# Nanobody substitutions against a GCN5-related N-acetyltransferase

Target, a bacterial GCN5-related N-acetyltransferase: MWPEKDIEYIKLKDDELGKHFGLFVNHDLISVISLFEKNNVVQFRKFATLQELQGKGYGSVLLDYVLKEAEKQGATSFWCNARVNKIDFYKKFGFEEIEEAATKDGMKYVKMSKNF

Starting nanobody, numbered sequentially along the chain: QWQLVESGGGLVQAGGSLRLSCTASGFTFSTKQMGWYRQTAGNEREWVALIWDDGATGYADSVKGRFTISRDNAKNTVYLQMNSLKPEDTAVYYCTAIGQIGPYTLRQYWGQGTPVTVSS

Modelled complex:
Amino acid sequence: MWPEKDIEYIKLKDDELGKHFGLFVNHDLISVISLFEKNNVVQFRKFATLQELQGKGYGSVLLDYVLKEAEKQGATSFWCNARVNKIDFYKKFGFEEIEEAATKDGMKYVKMSKNF
Amino acid sequence: QWQLVESGGGLVQAGGSLRLSCTASGFTFSTKQMGWYRQTAGNEREWVALIWDDGATGYADSVKGRFTISRDNAKNTVYLQMNSLKPEDTAVYYCTAIGQIGPYTLRQYWGQGTPVTVSS
């Protein structure tokens, strides 16, 4: 963790277009994620961290935060189309592979879901 | 190469208005998150406003209700309309572009900055 840094989780916008969250460290936006809810099922997309700050746990911190917030708001499941090379990452958060998604731009994705 | 060029800064009296513009080139503008940060002397840059590719917007608490971010994808331009300006808004304002350059990876680019001075 980074005790000397000002870490903030900001819901940037909440409207019909989705809920957009950012992780800020010392007033700089470091990682983002967008949540889309229908019938208490949340899909997340656009999950990304600044290139030079990857591998430092920032994405994990943001994902953990939004999972907890979604559960508090009554979500029953949380899912994404994960890159196949990220399956083990998502399994650490309790996601399971549930079906293989279509190939997009030459890259394979798998649908992964976490039930609450 | 990503390029961002800000304009519209200057000197304005408290209570006044300014409109900042930032014209982008070298990337697909319509798919990028655009935004504005500002920096006062001796301090770190701080977030002001962001606008997503889908038009969603977000604002720092200090500017909510006074500043409006917007974009014109046909002109590759993002705007910051600043109303009810206060001396505390005095800063160099930087345009930024943030885009996903691959799965799970963002890159952020900055303009040169445009100074804004708000006098009492």

All structures and binding effects here were computed rather than measured, and they may be mistaken.

## Asp54→Gly

The binder's Asp54, in CDR2, rested against target Leu17. With glycine there, the predicted hold on the target loosened. No reliable pose emerged to explain why, and the starting nanobody remained the working design.

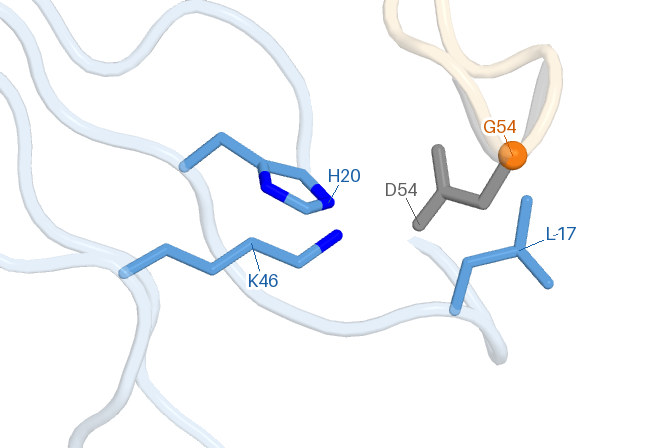
Asp54→Gly overlaid on the earlier pose, with the old side chain gray, the new residue orange, and target Leu17, His20 and Lys46 blue. The close-ups each come from a single predicted structure, whose polar contacts are dashed; the text follows the consensus of the predictions, so the two can differ.

## Trp52→Tyr and Leu106→His

Trp52 in CDR2 contacted target Leu12 and His20. Leu106 in CDR3 nestled among target Val32, Ala48, Thr49 and Leu50, pairing backbones with Thr49 and Gln51. In the prediction, these substitutions appeared to compromise binding severely. The mutant could not be placed confidently; either more polar ring may have suited its greasy surroundings poorly.

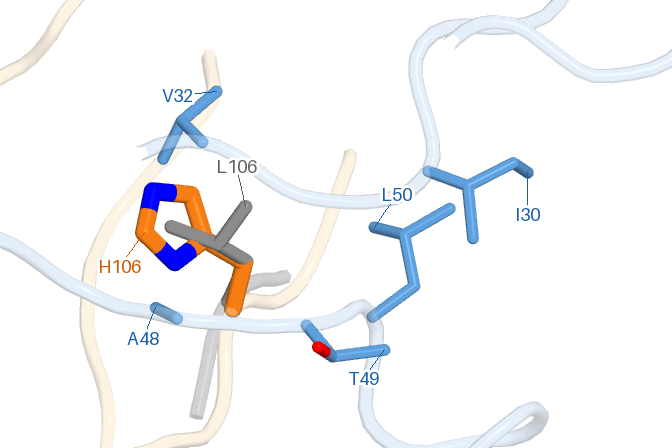
Leu106→His among target Val32, Ala48, Thr49 and Leu50.

## Ala56→Glu

Ala56 in CDR2 lay against target Lys13. Compared with the working design, the glutamate mutant ranked far lower for predicted binding. Its pose was uncertain, but repulsion from nearby target Asp14 and Asp15 was plausible.

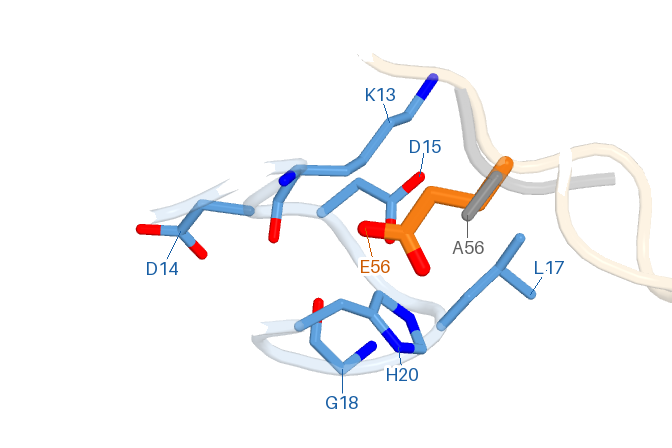
Ala56→Glu overlaid on the earlier pose, near target Lys13, Asp14 and Asp15.

## Lys32→Tyr and Gly99→Asp

Neither Lys32 in CDR1 nor Gly99 in CDR3 touched the target consistently. With both replaced, the modelled hold tightened greatly, and this mutant became the working design. The new residues also lacked steady contacts, although framework Arg45 gained a salt bridge to target Asp28. The effect may have been indirect, perhaps through loop shape, and neither substitution could be credited alone.

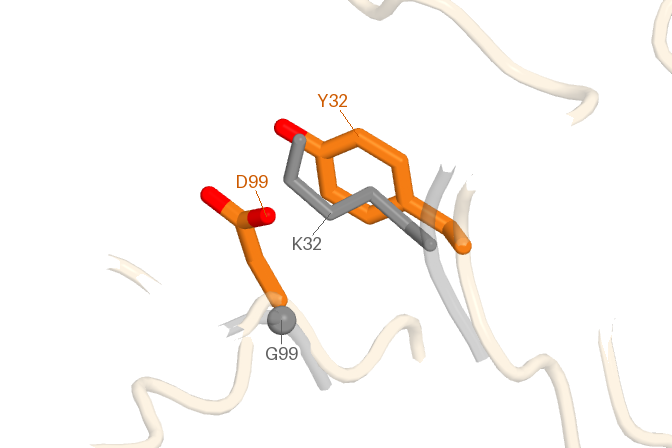
Lys32→Tyr and Gly99→Asp, with no target residue near enough to draw.

## Leu50→Ile

The binder's Leu50, in CDR2, leaned on target Phe24. Isoleucine appeared to weaken computed binding. It only grazed target Leu29, suggesting that branching closer to the backbone spoiled the fit against Phe24.

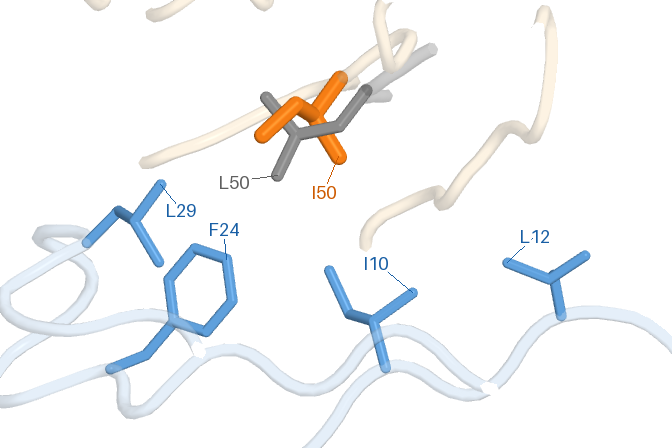
Leu50→Ile beside target Phe24 and Leu29.

## Trp52→Leu

The binder's Trp52 covered target Leu12 and His20. The leucine mutant fell below the working design in predicted binding. It contacted target Leu12 and Phe24 but lost His20, and the salt bridge from binder Arg45 disappeared. Leucine probably could not replace the broad indole face.

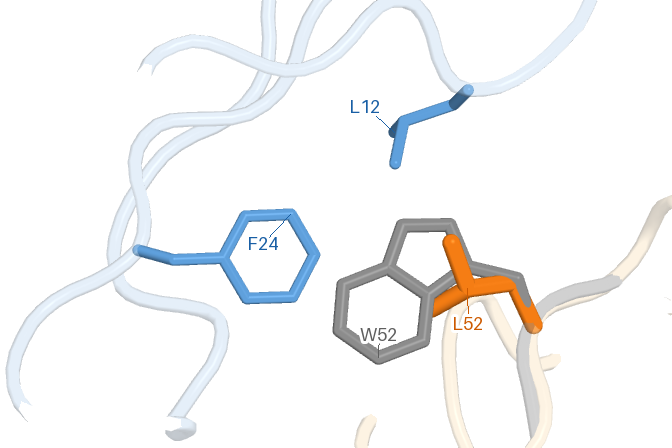
Trp52→Leu near target Leu12 and Phe24, with the old binder overlaid on the new pose.

## Thr105→Asp

Thr105 in CDR3 sat against target Gln51. With aspartate, the predicted grip loosened sharply. No dependable pose resulted, though a charge between the backbone-pairing residues Tyr104 and Leu106 may have been hard to accommodate.

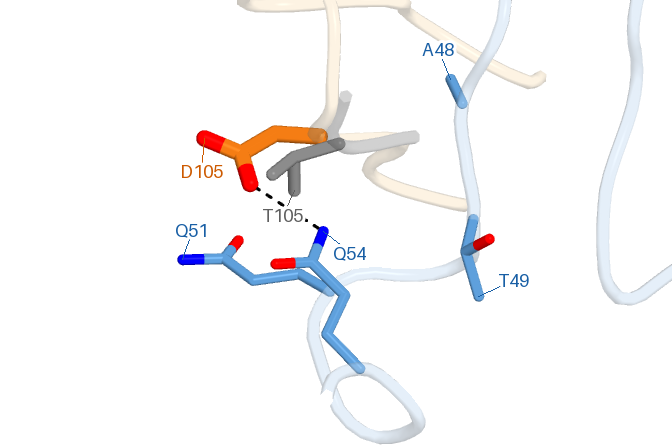
Thr105→Asp near target Thr49, Gln51 and Gln54.

## Ile101→Val

Ile101 in CDR3 only brushed target Gln51. Shortening it to valine appeared to compromise modelled binding. Valine made no lasting contact, and binder Tyr104 lost touch with target Tyr90, hinting that isoleucine helped position the loop.

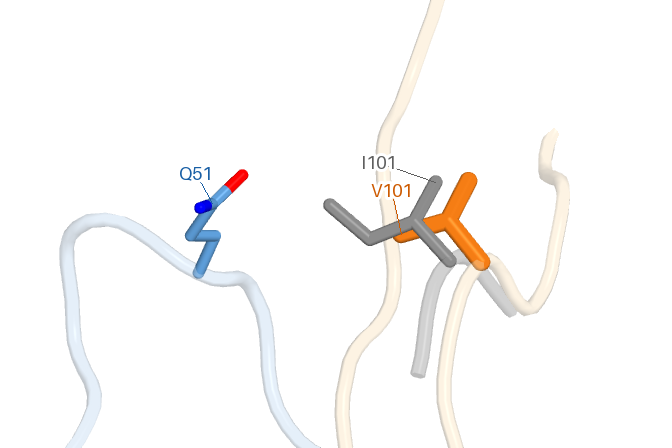
Ile101→Val beside target Gln51.

## Trp52→Met and Thr57→Ser

In CDR2, Trp52 lay on target Leu12 and His20, while Thr57 skimmed Leu12 and Lys13. This mutant ranked far below the working design for predicted binding. Methionine retained only His20, whereas serine kept both light contacts. Reduced packing was a likely contributor, but the substitutions were not separated.

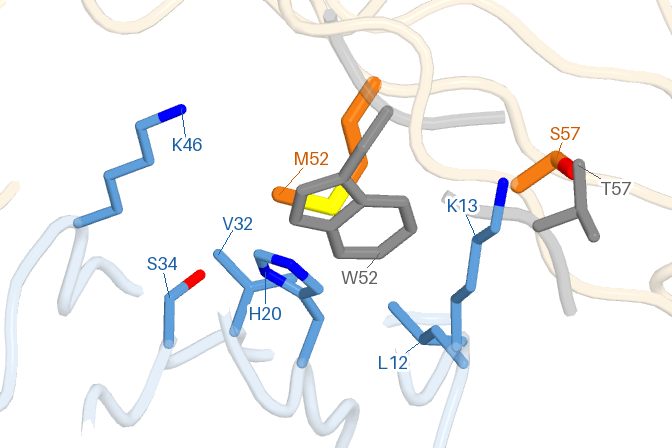
Trp52→Met and Thr57→Ser with target Leu12, Lys13 and His20.

## Ala56→Asn and Tyr104→Trp

Binder Ala56 lightly touched target Lys13 and His20. Tyr104 in CDR3 fitted against target Phe47, Arg83, Lys86 and Tyr90, with hydrogen bonds to Thr49, Gln54 and the Arg83 backbone. With both enlarged, the computed hold became much weaker. The pose was unresolved; crowding at either site, or losing the tyrosine hydroxyl, could have been responsible.

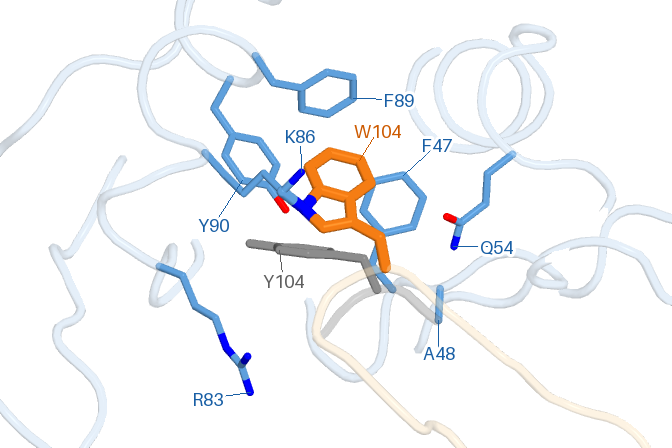
Tyr104→Trp among target Phe47, Arg83, Lys86 and Tyr90.

## Asp54→Gly

In the working design, Asp54 now hydrogen-bonded to target His20. Glycine appeared to boost predicted binding and was carried forward.

Gly54 merely grazed target Asp15 and Leu17, but other binder residues gained contacts: Trp52 with target Val32, and Ala56 with target Leu12. Target Asp28 lost its salt bridge to binder Arg45 and gained a hydrogen bond from framework Tyr37. Glycine may have let CDR2 settle closer. The same substitution had ranked lower before Tyr32 and Asp99 arrived, so its value depended on the background.

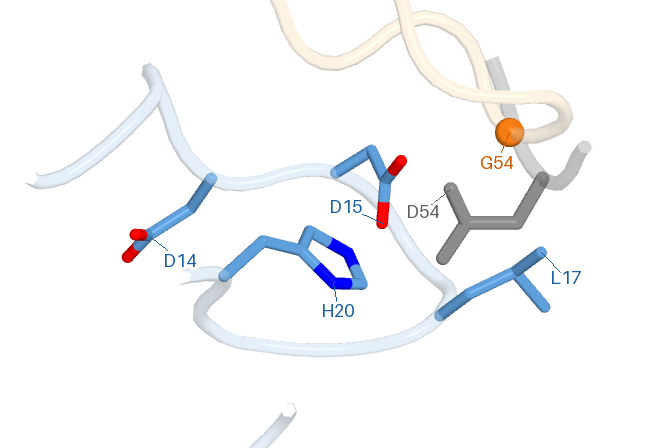
Asp54→Gly near target Asp15, Leu17 and His20.

## Gly55→Asn and Gln108→Met

The backbone of Gly55 in CDR2 hydrogen-bonded to target Asp15, and Gln108 in CDR3 brushed target Asp28, Leu29 and Leu50. Against the new working design, the mutant ranked far lower for computed binding. The pose changed: Asn55 had no steady partner, while Met108 paired backbones with target Phe24 and contacted Val25, Tyr58 and Val61. Those new contacts apparently could not make up for the original arrangement.

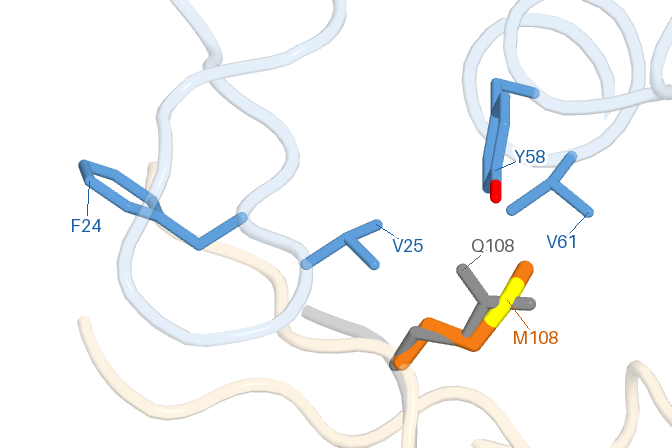
Gln108→Met with target Phe24, Val25, Tyr58 and Val61, the old binder overlaid on the new pose.

## Trp52→Phe and Thr57→Ile

Binder Trp52 now spanned target Leu12, His20 and Val32, and binder Thr57 paired backbones with target Lys13. With these substitutions, the predicted hold slackened greatly. No trustworthy pose showed whether the smaller ring or the bulkier, nonpolar isoleucine mattered more.

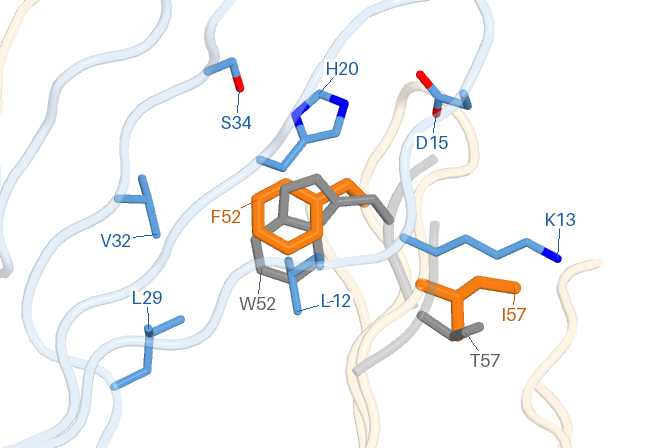
Trp52→Phe and Thr57→Ile near target Leu12, Lys13, His20 and Val32.

## Thr57→Tyr and Gly58→Phe

In CDR2, Thr57 made its backbone bond to target Lys13, and Gly58 just reached target Leu12. The two aromatics appeared to damage modelled binding badly. Phe58 met target Ile10 and binder Ile98 met target Leu29, but the Lys13 bond vanished. Binder Trp52 and Ala56 also lost target Val32 and Leu12, respectively, suggesting that the added bulk displaced CDR2.

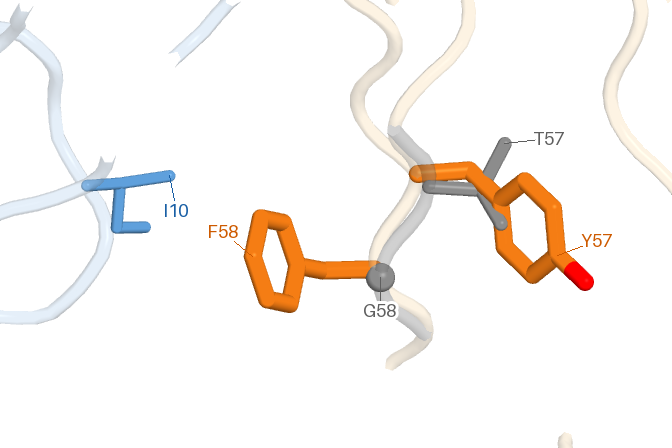
Thr57→Tyr and Gly58→Phe near target Ile10, with the old binder overlaid on the new pose.

## Trp52→Ser and Tyr104→Lys

Binder Trp52 covered target Leu12, His20 and Val32, while binder Tyr104 lay among target Phe47, Arg83 and Lys86. The mutant trailed the working design by a wide margin in predicted binding. It had no convincing pose. Serine probably sacrificed packing, and lysine may have been repelled by the two basic target residues.

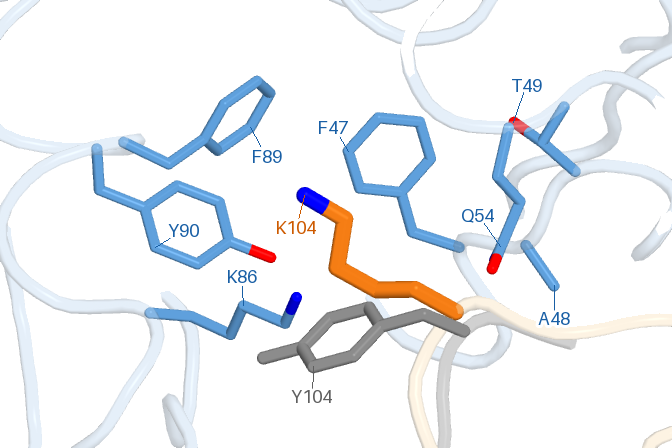
Tyr104→Lys near target Phe47, Lys86 and Tyr90.

## Phe29→Val and Gly54→Asp

Phe29 in CDR1 had no stable target contact, and binder Gly54 skimmed target Asp15 and Leu17. With both changed, the computed grip weakened sharply. Asp54 regained its bond to target His20, but binder Tyr37 and Ala56 lost hydrogen bonds to target Asp28 and Asp15, and Trp52 left target Val32. This fitted a reversal of glycine's benefit, possibly compounded by Val29 disturbing the nanobody's own packing.

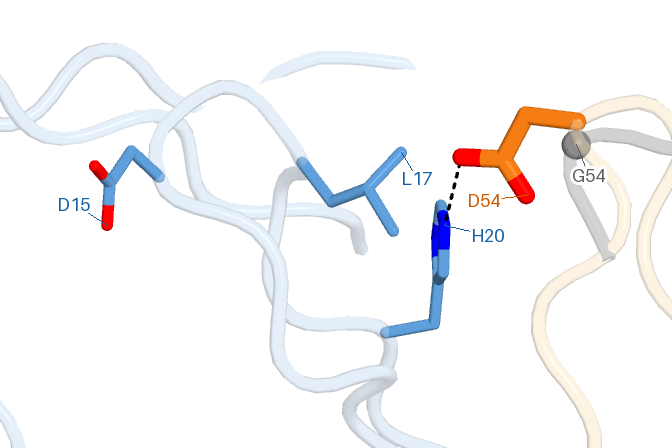
Gly54→Asp beside target Asp15, Leu17 and His20.

## Trp52→Leu and Thr105→Val

Binder Trp52 contacted target Leu12, His20 and Val32, and binder Thr105 touched target Gln51. The pair appeared to cut predicted binding severely. Val105 kept its contact, while Leu52 missed Val32. Binder Leu50 slid from target Phe24 to Leu12 and Leu29, and framework Tyr37 and Trp47 lost their Asp28 bond and His27 packing on the target. The smaller residue at 52, unfavorable by itself earlier, may have unsettled its neighbors.

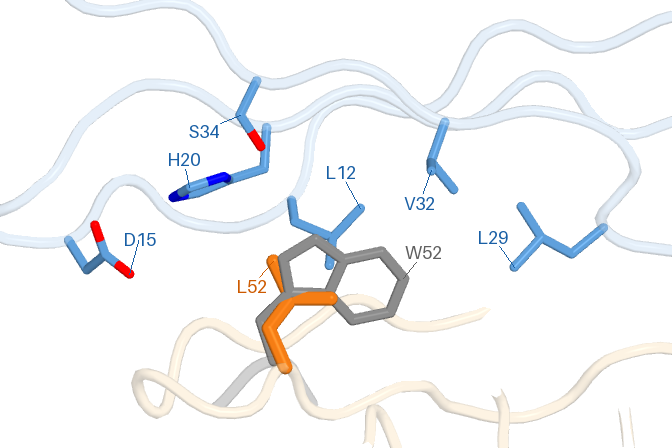
Trp52→Leu among target Leu12, His20 and Val32.

## Ile98→Trp and Leu106→Trp

In CDR3, Ile98 grazed target Leu29, and Leu106 sat among target Val32, Ala48, Thr49 and Leu50. This mutant ranked far beneath the working design for modelled binding. Trp106 kept the backbone bonds and lost only the packing on Thr49. Binder Trp98 and Leu50 now pressed on target Leu29, and binder Ile101 on target Gln51. These contacts did not explain so large a drop.

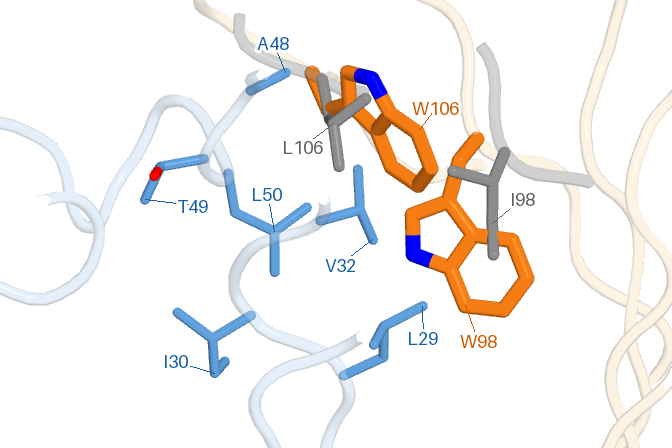
Ile98→Trp and Leu106→Trp with target Leu29, Val32, Ala48 and Leu50.

## The design with Lys32→Tyr, Asp54→Gly and Gly99→Asp

The best design carried these three substitutions. It ranked far above the start for predicted binding, and its interface was modelled with confidence.

Final sequence: QWQLVESGGGLVQAGGSLRLSCTASGFTFSTYQMGWYRQTAGNEREWVALIWDGGATGYADSVKGRFTISRDNAKNTVYLQMNSLKPEDTAVYYCTAIDQIGPYTLRQYWGQGTPVTVSS

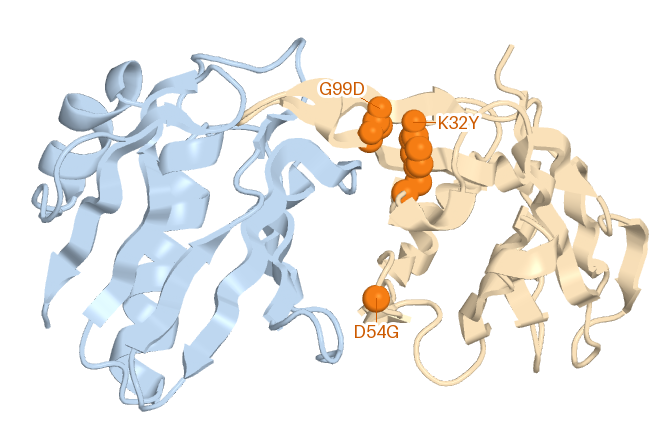
The final complex, with the target pale blue, the binder pale orange and the substituted side chains as orange spheres.

The predictions favored keeping the main contacts and adjusting the residues around them. In CDR3, that meant tyrosine at 104 against target Phe47, Arg83 and Lys86, threonine at 105, and leucine at 106 on the hydrophobic patch around target Val32 and Ala48, with backbone bonds to target Thr49 and Gln51.

In CDR2, they favored leucine at 50 on target Phe24 and the broad ring of tryptophan at 52; every mutant replacing that ring ranked lower. Small residues at 54–58 suited backbone bonding to target Lys13 and Asp15, although Gly54 helped only alongside Tyr32 and Asp99. Binder Asp53 formed a salt bridge with target Lys46, and framework Tyr37, Glu46 and Trp47 engaged the target's His27–Leu29 stretch, but none of these was varied.

The predictions disfavored mutants that shrank binder Trp52 or Ile101, added bulk at 55–58, put an acid at 56 or 105, or replaced Tyr104 or Leu106, though much of that evidence came from paired substitutions.